How can a binder grip a surface where exposed aromatic rings lie beside a cluster of acidic side chains? The rings are oily, while the acids are costly to pull out of water. This is the problem posed by a site on the putative ribosomal protein YlxQ from Bacillota, and the binder facing it is a 126-residue nanobody. Every structure and effect described here comes from computer prediction, not measurement.

Target sequence: MNEERLYSFLGIIKKAGKLAAGYNNCIFDIKKDKCKLLIIAENASDNTKDKFESLCKGRKLSYFIFGDKERLGSCIGKASMSVLAIKDENMSKVVQSMFE

Starting nanobody: QVQLVESGGGLVQPGGSLRLSCAASGFPSGYFSRYAMGWFRQAPGQGLEAVAAISTLGSVTYYADSVKGRFTISRDNSKNTLYLQMNSLRAEDTAVYYCAAGKTSVERLRRKAEYWGQGTLVTVSS

The predicted pose of the binder on its target:
Amino acid sequence: MNEERLYSFLGIIKKAGKLAAGYNNCIFDIKKDKCKLLIIAENASDNTKDKFESLCKGRKLSYFIFGDKERLGSCIGKASMSVLAIKDENMSKVVQSMFE
Amino acid sequence: QVQLVESGGGLVQPGGSLRLSCAASGFPSGYFSRYAMGWFRQAPGQGLEAVAAISTLGSVTYYADSVKGRFTISRDNSKNTLYLQMNSLRAEDTAVYYCAAGKTSVERLRRKAEYWGQGTLVTVSS
């Protein structure tokens, strides 16, 4: 039930210019300390999950395994997306509250 | 510190039903809803089998082919509880059933869980 609320909010974050999408863009924003929360798709490849989990743990960056690549892409008006990076602290807290 | 406590096992005739529960507490992140959950079973003389798994918010599920259509996994994040409804039980469903959890995807949980319960015995016999 709450998953549709999260997909809709990810769209709002994208329109606000506070979302990075895709493997390379998310790595770039994580390494620049611009990412406040990472979303990794359930059906992302093991290599993608391993890479981003390692990056997040090494930087004490919060992340969630959520959704599927096709829905993560479509909710922000894009093709399939394995990872999304939220760049806004307050919006990341709203997302985190949905997992409380 | 993590505790997963299964209940609802017992003796049941073929064709019967049981509902397993798993009460969860003590997660490092503090929130049950941040963990994928699953049920595994081990029959006498057999290896451990993933029976069903469910994602953090319940949008993704997995079922072993042997239980599809008969078993239903669910979770209530407000009660920190995982469920397995087992219908149309067969003798081959006899096993110790384990609750399991991990901060991971459903697919990865099937291969490796971080936290385990003590198990509850389900016996399906005439």

Residues are numbered sequentially along each chain, not by an antibody scheme, and all mutations are in the binder. At the start, the binder's CDR1 and CDR2 loops meet target F64, F66 and F99, while CDR3 faces target E42 and a helix carrying D46, K49, D50 and E53.

Would the S105R variant be expected to hurt the binder's grip on the target? Yes, it is predicted to weaken binding greatly. Binder S105, in CDR3, nestles against target E42 and K49. Arginine might seem suited to the nearby acids, but it may be too long for this space or be repelled by K49. The variant cannot be placed reliably on the target, so its contacts are unknown.

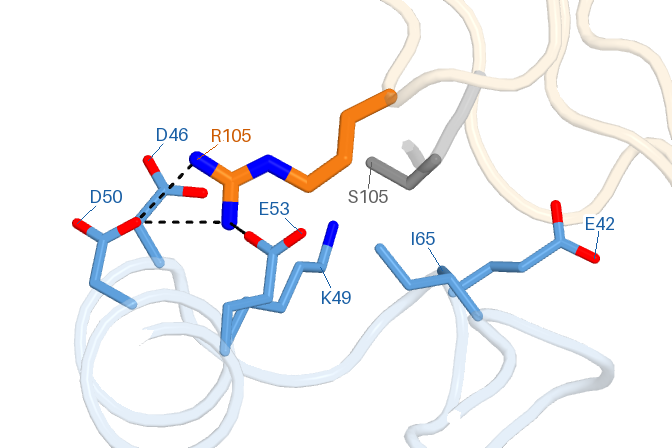
S105R is shown near target E42, D46, K49 and E53, with the old side chain in gray, the new one in orange and target residues in blue. These views use one predicted model apiece and draw its polar contacts as dashes; only those that persist from model to model count as bonds in the text.

Does the R34K/R108N variant enhance predicted binding? No, it reduces it sharply. In CDR1, R34 lies against target F64 and F99 and forms a salt bridge with E100. In CDR3, R108 pairs with target D50 and E53. Lysine lacks arginine's flat, hydrogen-bonding tip, and asparagine gives up both reach and charge. No dependable arrangement emerges, and either mutation could be responsible.

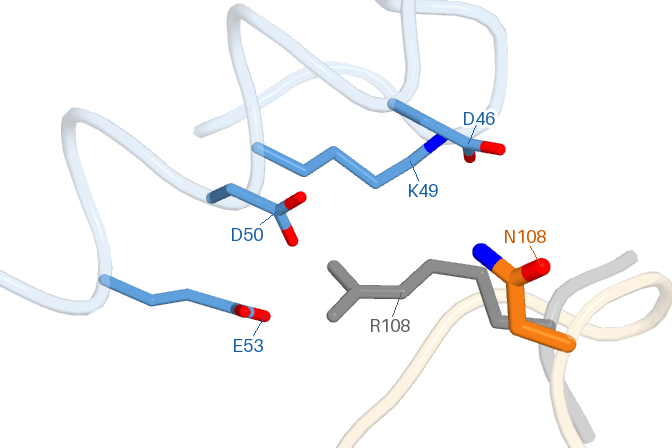
R108N is shown near target D46, K49, D50 and E53, with the variant laid onto the earlier design's pose.

Does the V60K/V106N variant lose affinity for the target? Yes, computed affinity falls. Both binder valines meet target E42, V60 of CDR2 by packing and V106 of CDR3 through a backbone hydrogen bond. Polar replacements could in principle pair with that glutamate, but the modelled complex is too uncertain to show what they do.

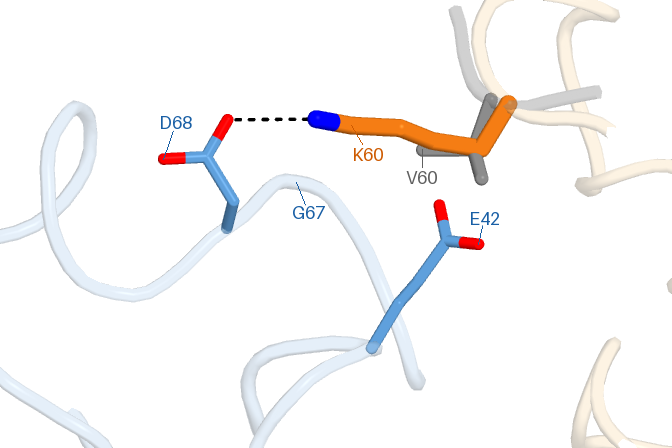
V60K is shown beside target E42, G67 and D68.

Weaker or stronger: the binder with T56Y/L57W? Weaker, by prediction. In CDR2, T56 only grazes target I65 and F99, while its neighbor L57 rests on target F66 and F99. Adjacent large rings may crowd this patch, though there is no trustworthy structure to confirm it. The starting nanobody remains the best design so far.

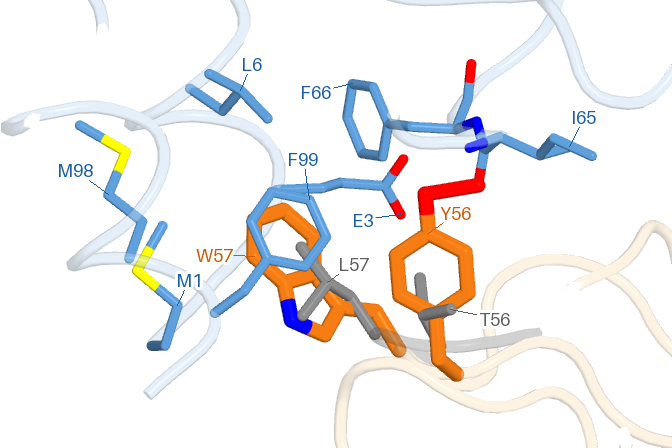
T56Y and L57W are shown among target M1, I65, F66 and F99.

Does the S29P/T56I variant still hold onto the target as well as before? Yes, and it is predicted to hold far better. Binder position 29, in CDR1, makes no lasting contact as serine or proline. At 56, isoleucine replaces threonine's glancing touch with packing against target F64 and F99, plausibly because a larger, wholly nonpolar side chain suits those rings.

Elsewhere, binder R34 gains a hydrogen bond to target S62, binder T104 another to target E53, and binder E114 a salt bridge with target K57. This variant alone cannot divide the credit between its mutations. Both are carried forward in the new best design so far.

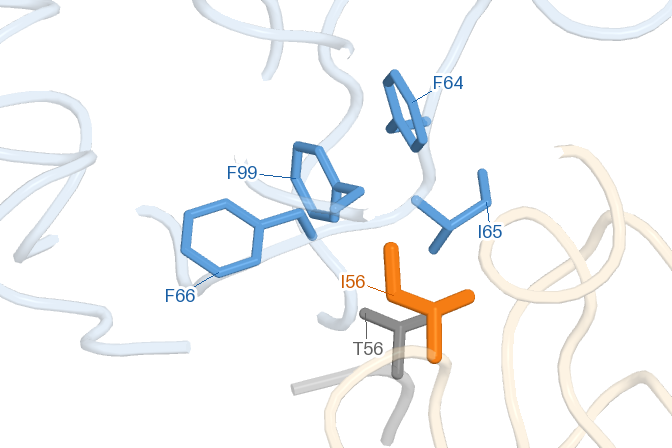
T56I is shown with target F64, I65, F66 and F99.

If S55Y/I56F went into the binder, would the complex be more or less stable? Much less stable, as computed. In CDR2, S55 just brushes target E42, and I56 already fits against target F64 and F99. The added rings may need more room than the loop has, but the variant finds no convincing placement that would test this idea.

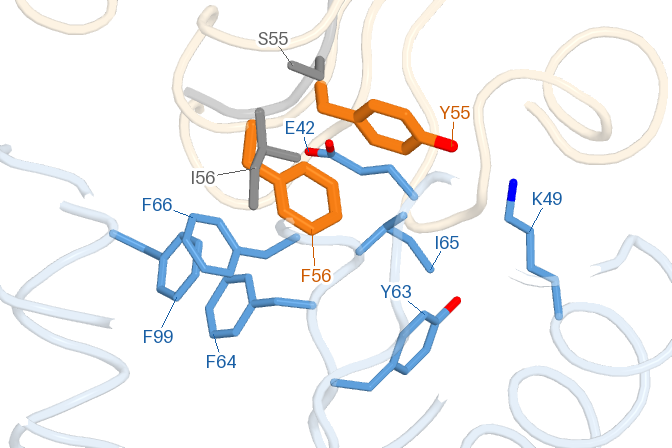
S55Y and I56F are shown near target E42, F64, F66 and F99.

Would S55K hurt the binder's grip? Yes, it is expected to weaken binding. Where serine hardly reaches target E42, lysine lies against it and forms a salt bridge. However, binder V60 loses its packing with that glutamate and binder V106 its backbone hydrogen bond. These losses appear to outweigh both the new bridge and the relief of a like-charge approach between binder E107 and target E42.

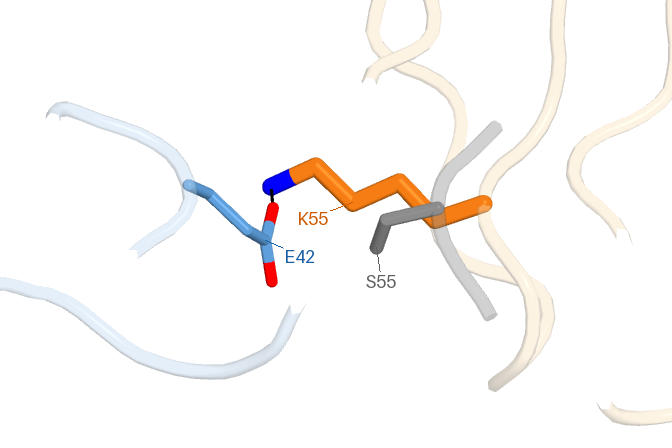
S55K is shown beside target E42.

Does the I56T variant enhance binding? No, it reduces predicted binding. Restoring threonine trades packing against target F64 and F99 for a faint touch on I65 and F99, and binder R34 loses its hydrogen bond to target S62. Because binder P29 stays in place, this reversal shows that isoleucine itself contributes, while leaving open whether proline also helps.

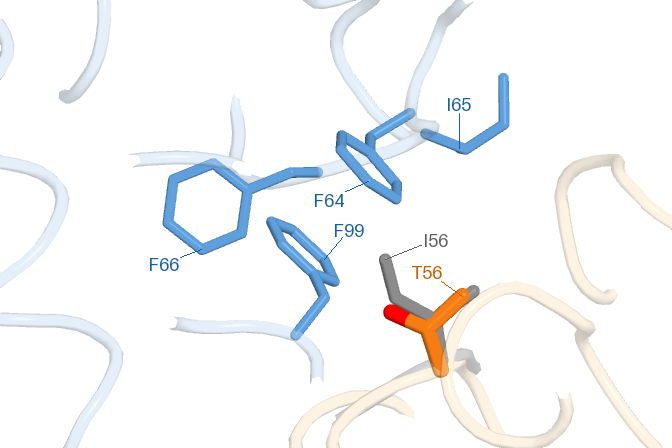
I56T is shown with target F64, I65, F66 and F99.

Does the L57Y/S105T variant lose affinity? Yes, the predicted loss is large. Binder L57 sits against target M1, F66 and F99, while binder S105 lies against target E42 and K49 and hydrogen-bonds to the lysine. Tyrosine brings bulk and a hydroxyl to an oily patch, and threonine adds a methyl where space may be tight. With no reliable structure, either could be the cause.

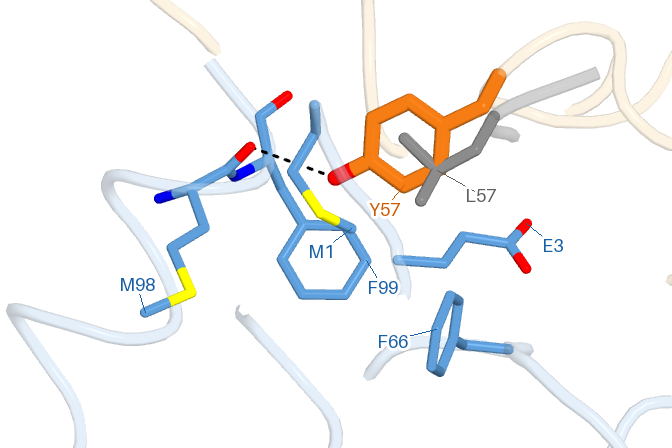
L57Y is shown among target M1, E3, F66 and F99.

Weaker or stronger: the binder with T104W? Far weaker, in the prediction. In CDR3, T104 hydrogen-bonds to target E53. Tryptophan instead spreads over target D46, K49, E53 and I65 and hydrogen-bonds to D50, but the binder now sits differently. Its contacts look generous, yet the shift suggests that the ring does not fit the earlier arrangement.

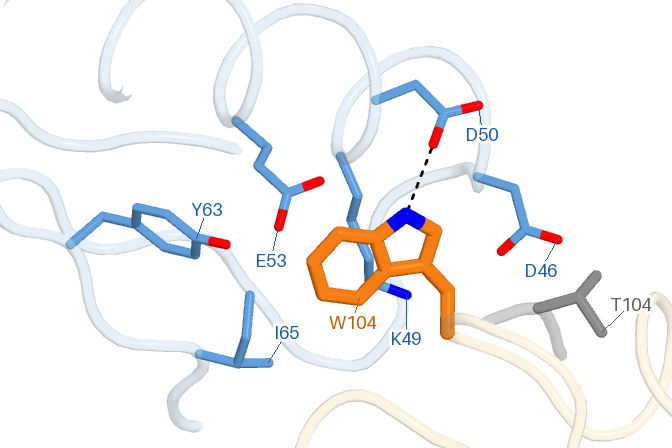
T104W is shown near target D46, K49, D50, E53 and I65, with the old binder laid onto the new pose.

Does the S33G variant hold onto the target as well as before? No, it is predicted to hold less well. In CDR1, S33 leans on target F99 and hydrogen-bonds to its backbone. Glycine keeps only a trace of contact, and the hydrogen bonds from binder R34 to target S62 and binder S59 to target E3 also disappear. Removing the side chain probably costs an anchor and may loosen the loop.

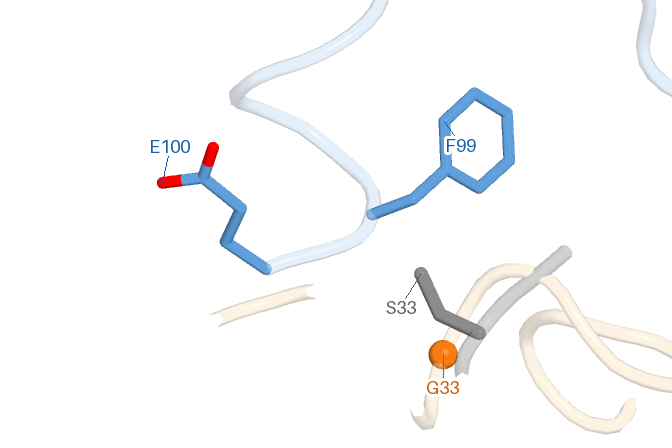
S33G is shown beside target F99 and E100.

If I56V went into the binder, would the complex be more or less stable? Less stable, as modelled. Valine keeps isoleucine's branching and nonpolar character but is a carbon shorter. It still meets target F99 and no longer reaches F64, which suggests that this position needs enough length to span both rings.

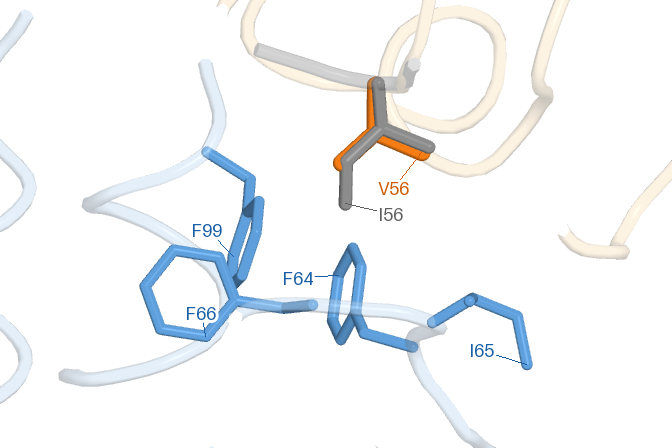
I56V is shown with target F64, I65, F66 and F99.

Would the L57F variant hurt the binder's grip? Yes, predicted binding weakens. Phenylalanine keeps leucine's contacts with target M1, F66 and F99 and adds E3 and L6. Its surroundings rearrange, however: binder I56 moves from target F64 to F66, and binder R34 gains target F99 but loses its bond to S62. The ring may disturb its neighbors at a cost that the new contacts do not repay.

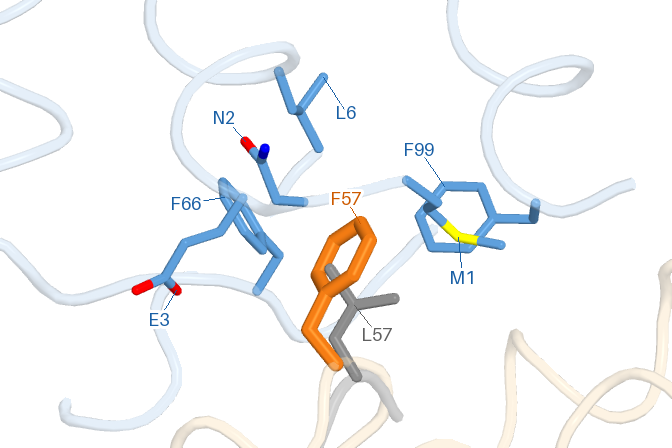
L57F is shown among target M1, E3, L6, F66 and F99.

Does the R34F/R111K variant enhance binding? No, computed binding is reduced. Binder R34 hydrogen-bonds to target S62 and Q96 while lying against F64. Phenylalanine touches target F64, Q96 and F99 but cannot make those bonds. In CDR3, R111 forms a salt bridge with target D46, whereas the shorter lysine finds no consistent partner. Each mutation removes polar contacts, so both may contribute.

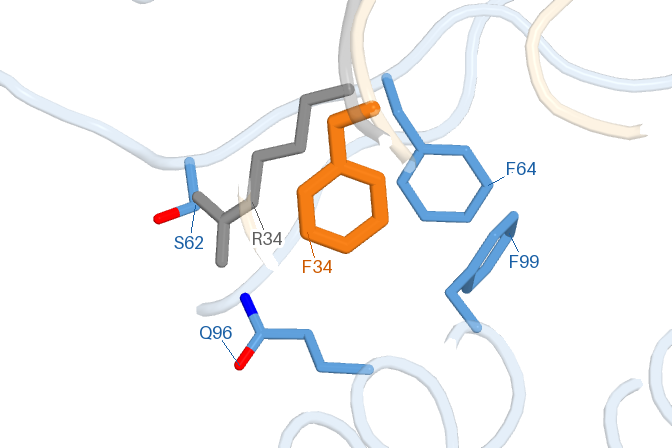
R34F is shown with target S62, F64, Q96 and F99.

Does the T104Y variant lose affinity for the target? Yes, predicted affinity drops steeply. The small binder threonine that bonds to target E53 gives way to a ring with its hydroxyl much farther out, and no clear binding arrangement results. Taken with the tryptophan variant, this suggests that large aromatics fit poorly here.

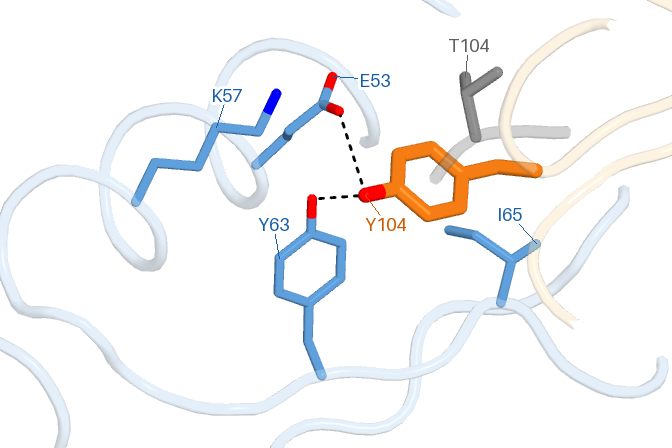
T104Y is shown near target E53, K57, Y63 and I65.

Weaker or stronger: the binder with S59K/R108Q? Weaker, as computed. In CDR2, lysine turns serine's hydrogen bond with target E3 into a salt bridge. In CDR3, glutamine still lies against target K49 but replaces arginine's salt bridges to D46, D50 and E53 with a hydrogen bond to D50. Binder R111 and K112 pick up bridges to target D50 and E53, respectively. Losing charge beside the acidic helix is a plausible cause, though neither mutation is tested alone.

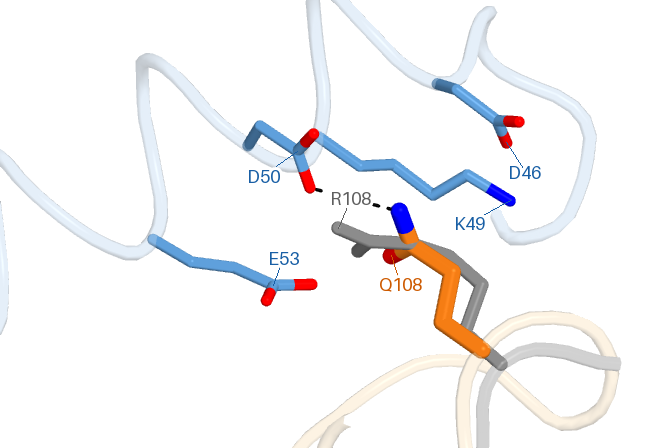
R108Q is shown with target D46, K49, D50 and E53.

Does the T104S variant still hold on as well as before? No, its predicted hold is much poorer. Serine retains a hydroxyl, yet it loses the hydrogen bond to target E53 and only skims E53 and I65. Threonine's methyl may help aim the hydroxyl, although the contacts do not fully explain so large a drop.

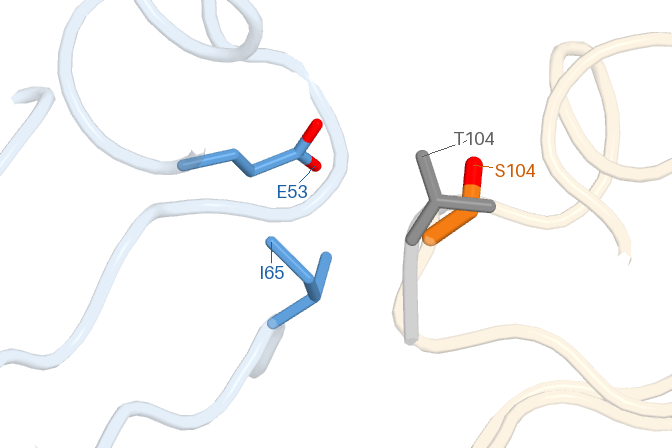
T104S is shown beside target E53 and I65.

If K103Q went into the binder, would the complex be more or less stable? More stable, by prediction. In CDR3, K103 rests against target Y63, a strand residue, and hydrogen-bonds to it through the binder's backbone. Glutamine keeps both interactions and adds a side-chain hydrogen bond to the backbone of Y63. That bond probably explains the gain, which comes even though binder R108 moves near the like charge of target K49. K103Q is carried forward in the new best design so far.

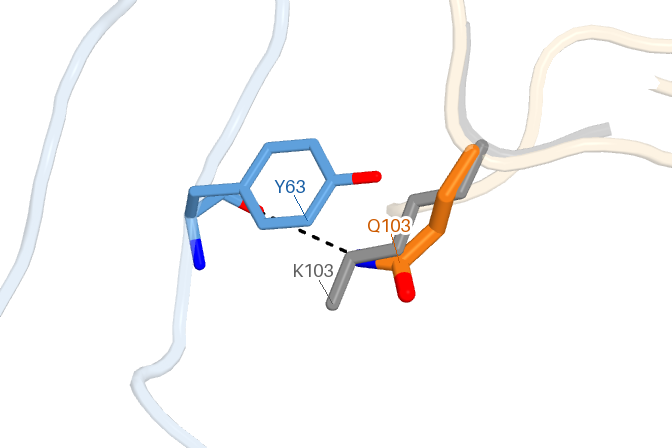
K103Q is shown beside target Y63.

Would the Q103L variant hurt the binder's grip? Yes, it is expected to weaken binding severely. Leucine preserves the packing and the binder's backbone bond to target Y63, but its side chain cannot hydrogen-bond. Binder S105 also loses its packing with target E42, and binder R111 its salt bridge with target D46. Glutamine's amide may therefore help position more of CDR3 than its own residue.

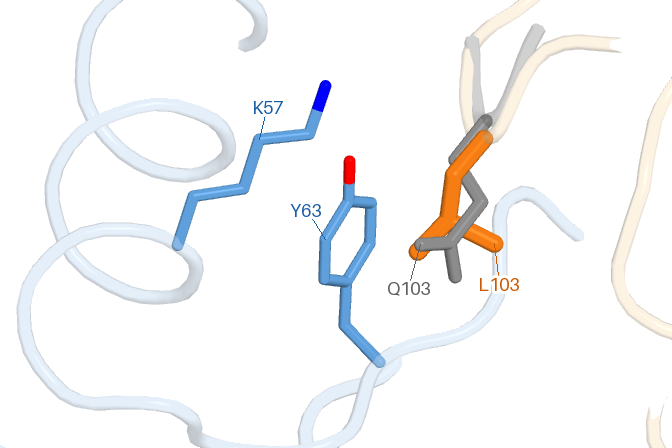
Q103L is shown near target K57 and Y63.

The best design overall carries S29P/T56I/K103Q. It is predicted to bind far better than the starting nanobody, and its interface is modelled with confidence.

Final nanobody: QVQLVESGGGLVQPGGSLRLSCAASGFPPGYFSRYAMGWFRQAPGQGLEAVAAISILGSVTYYADSVKGRFTISRDNSKNTLYLQMNSLRAEDTAVYYCAAGQTSVERLRRKAEYWGQGTLVTVSS

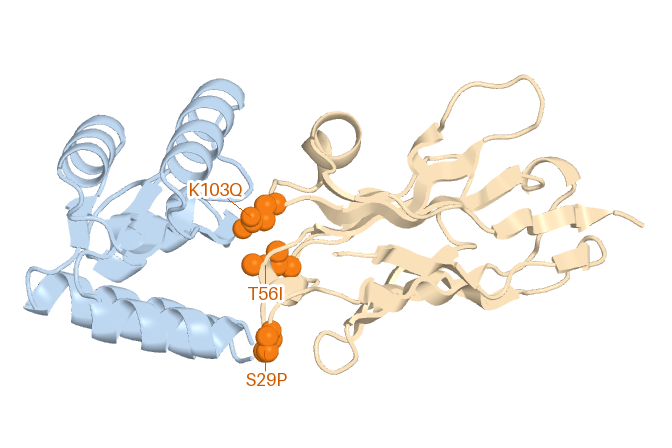
The whole final complex is shown with the target in pale blue, the binder in pale orange and the side chains of S29P/T56I/K103Q as orange spheres.

So what does this target want from a binder? Over target F64, F66 and F99, the predictions favor medium-sized aliphatic side chains: isoleucine at binder position 56 and leucine at 57. Valine and threonine fall short at 56, and every variant with an aromatic ring at either position fares worse. Around this patch they favor hydrogen-bond donors, with binder S33 reaching the backbone of target F99, binder R34 reaching target S62 and Q96, and binder Q103 reaching the backbone of target Y63.

Along the acidic helix, the predictions favor threonine specifically at binder position 104, a small serine at 105, and long, positive side chains such as R108 and R111 facing the target's acids. Support for the arginines at 34, 108 and 111 is less direct, since each is changed only alongside another mutation. Binder K112 and E114 complete the charge pairing with target D50 and K57, respectively.

The changes to avoid are added bulk at binder positions 55, 104 and 105, trimming at 33 or 104, and a nonpolar leucine at 103. As S55K and L57F suggest, a new salt bridge or broader packing can lower predicted affinity when it displaces contacts that neighboring residues already make.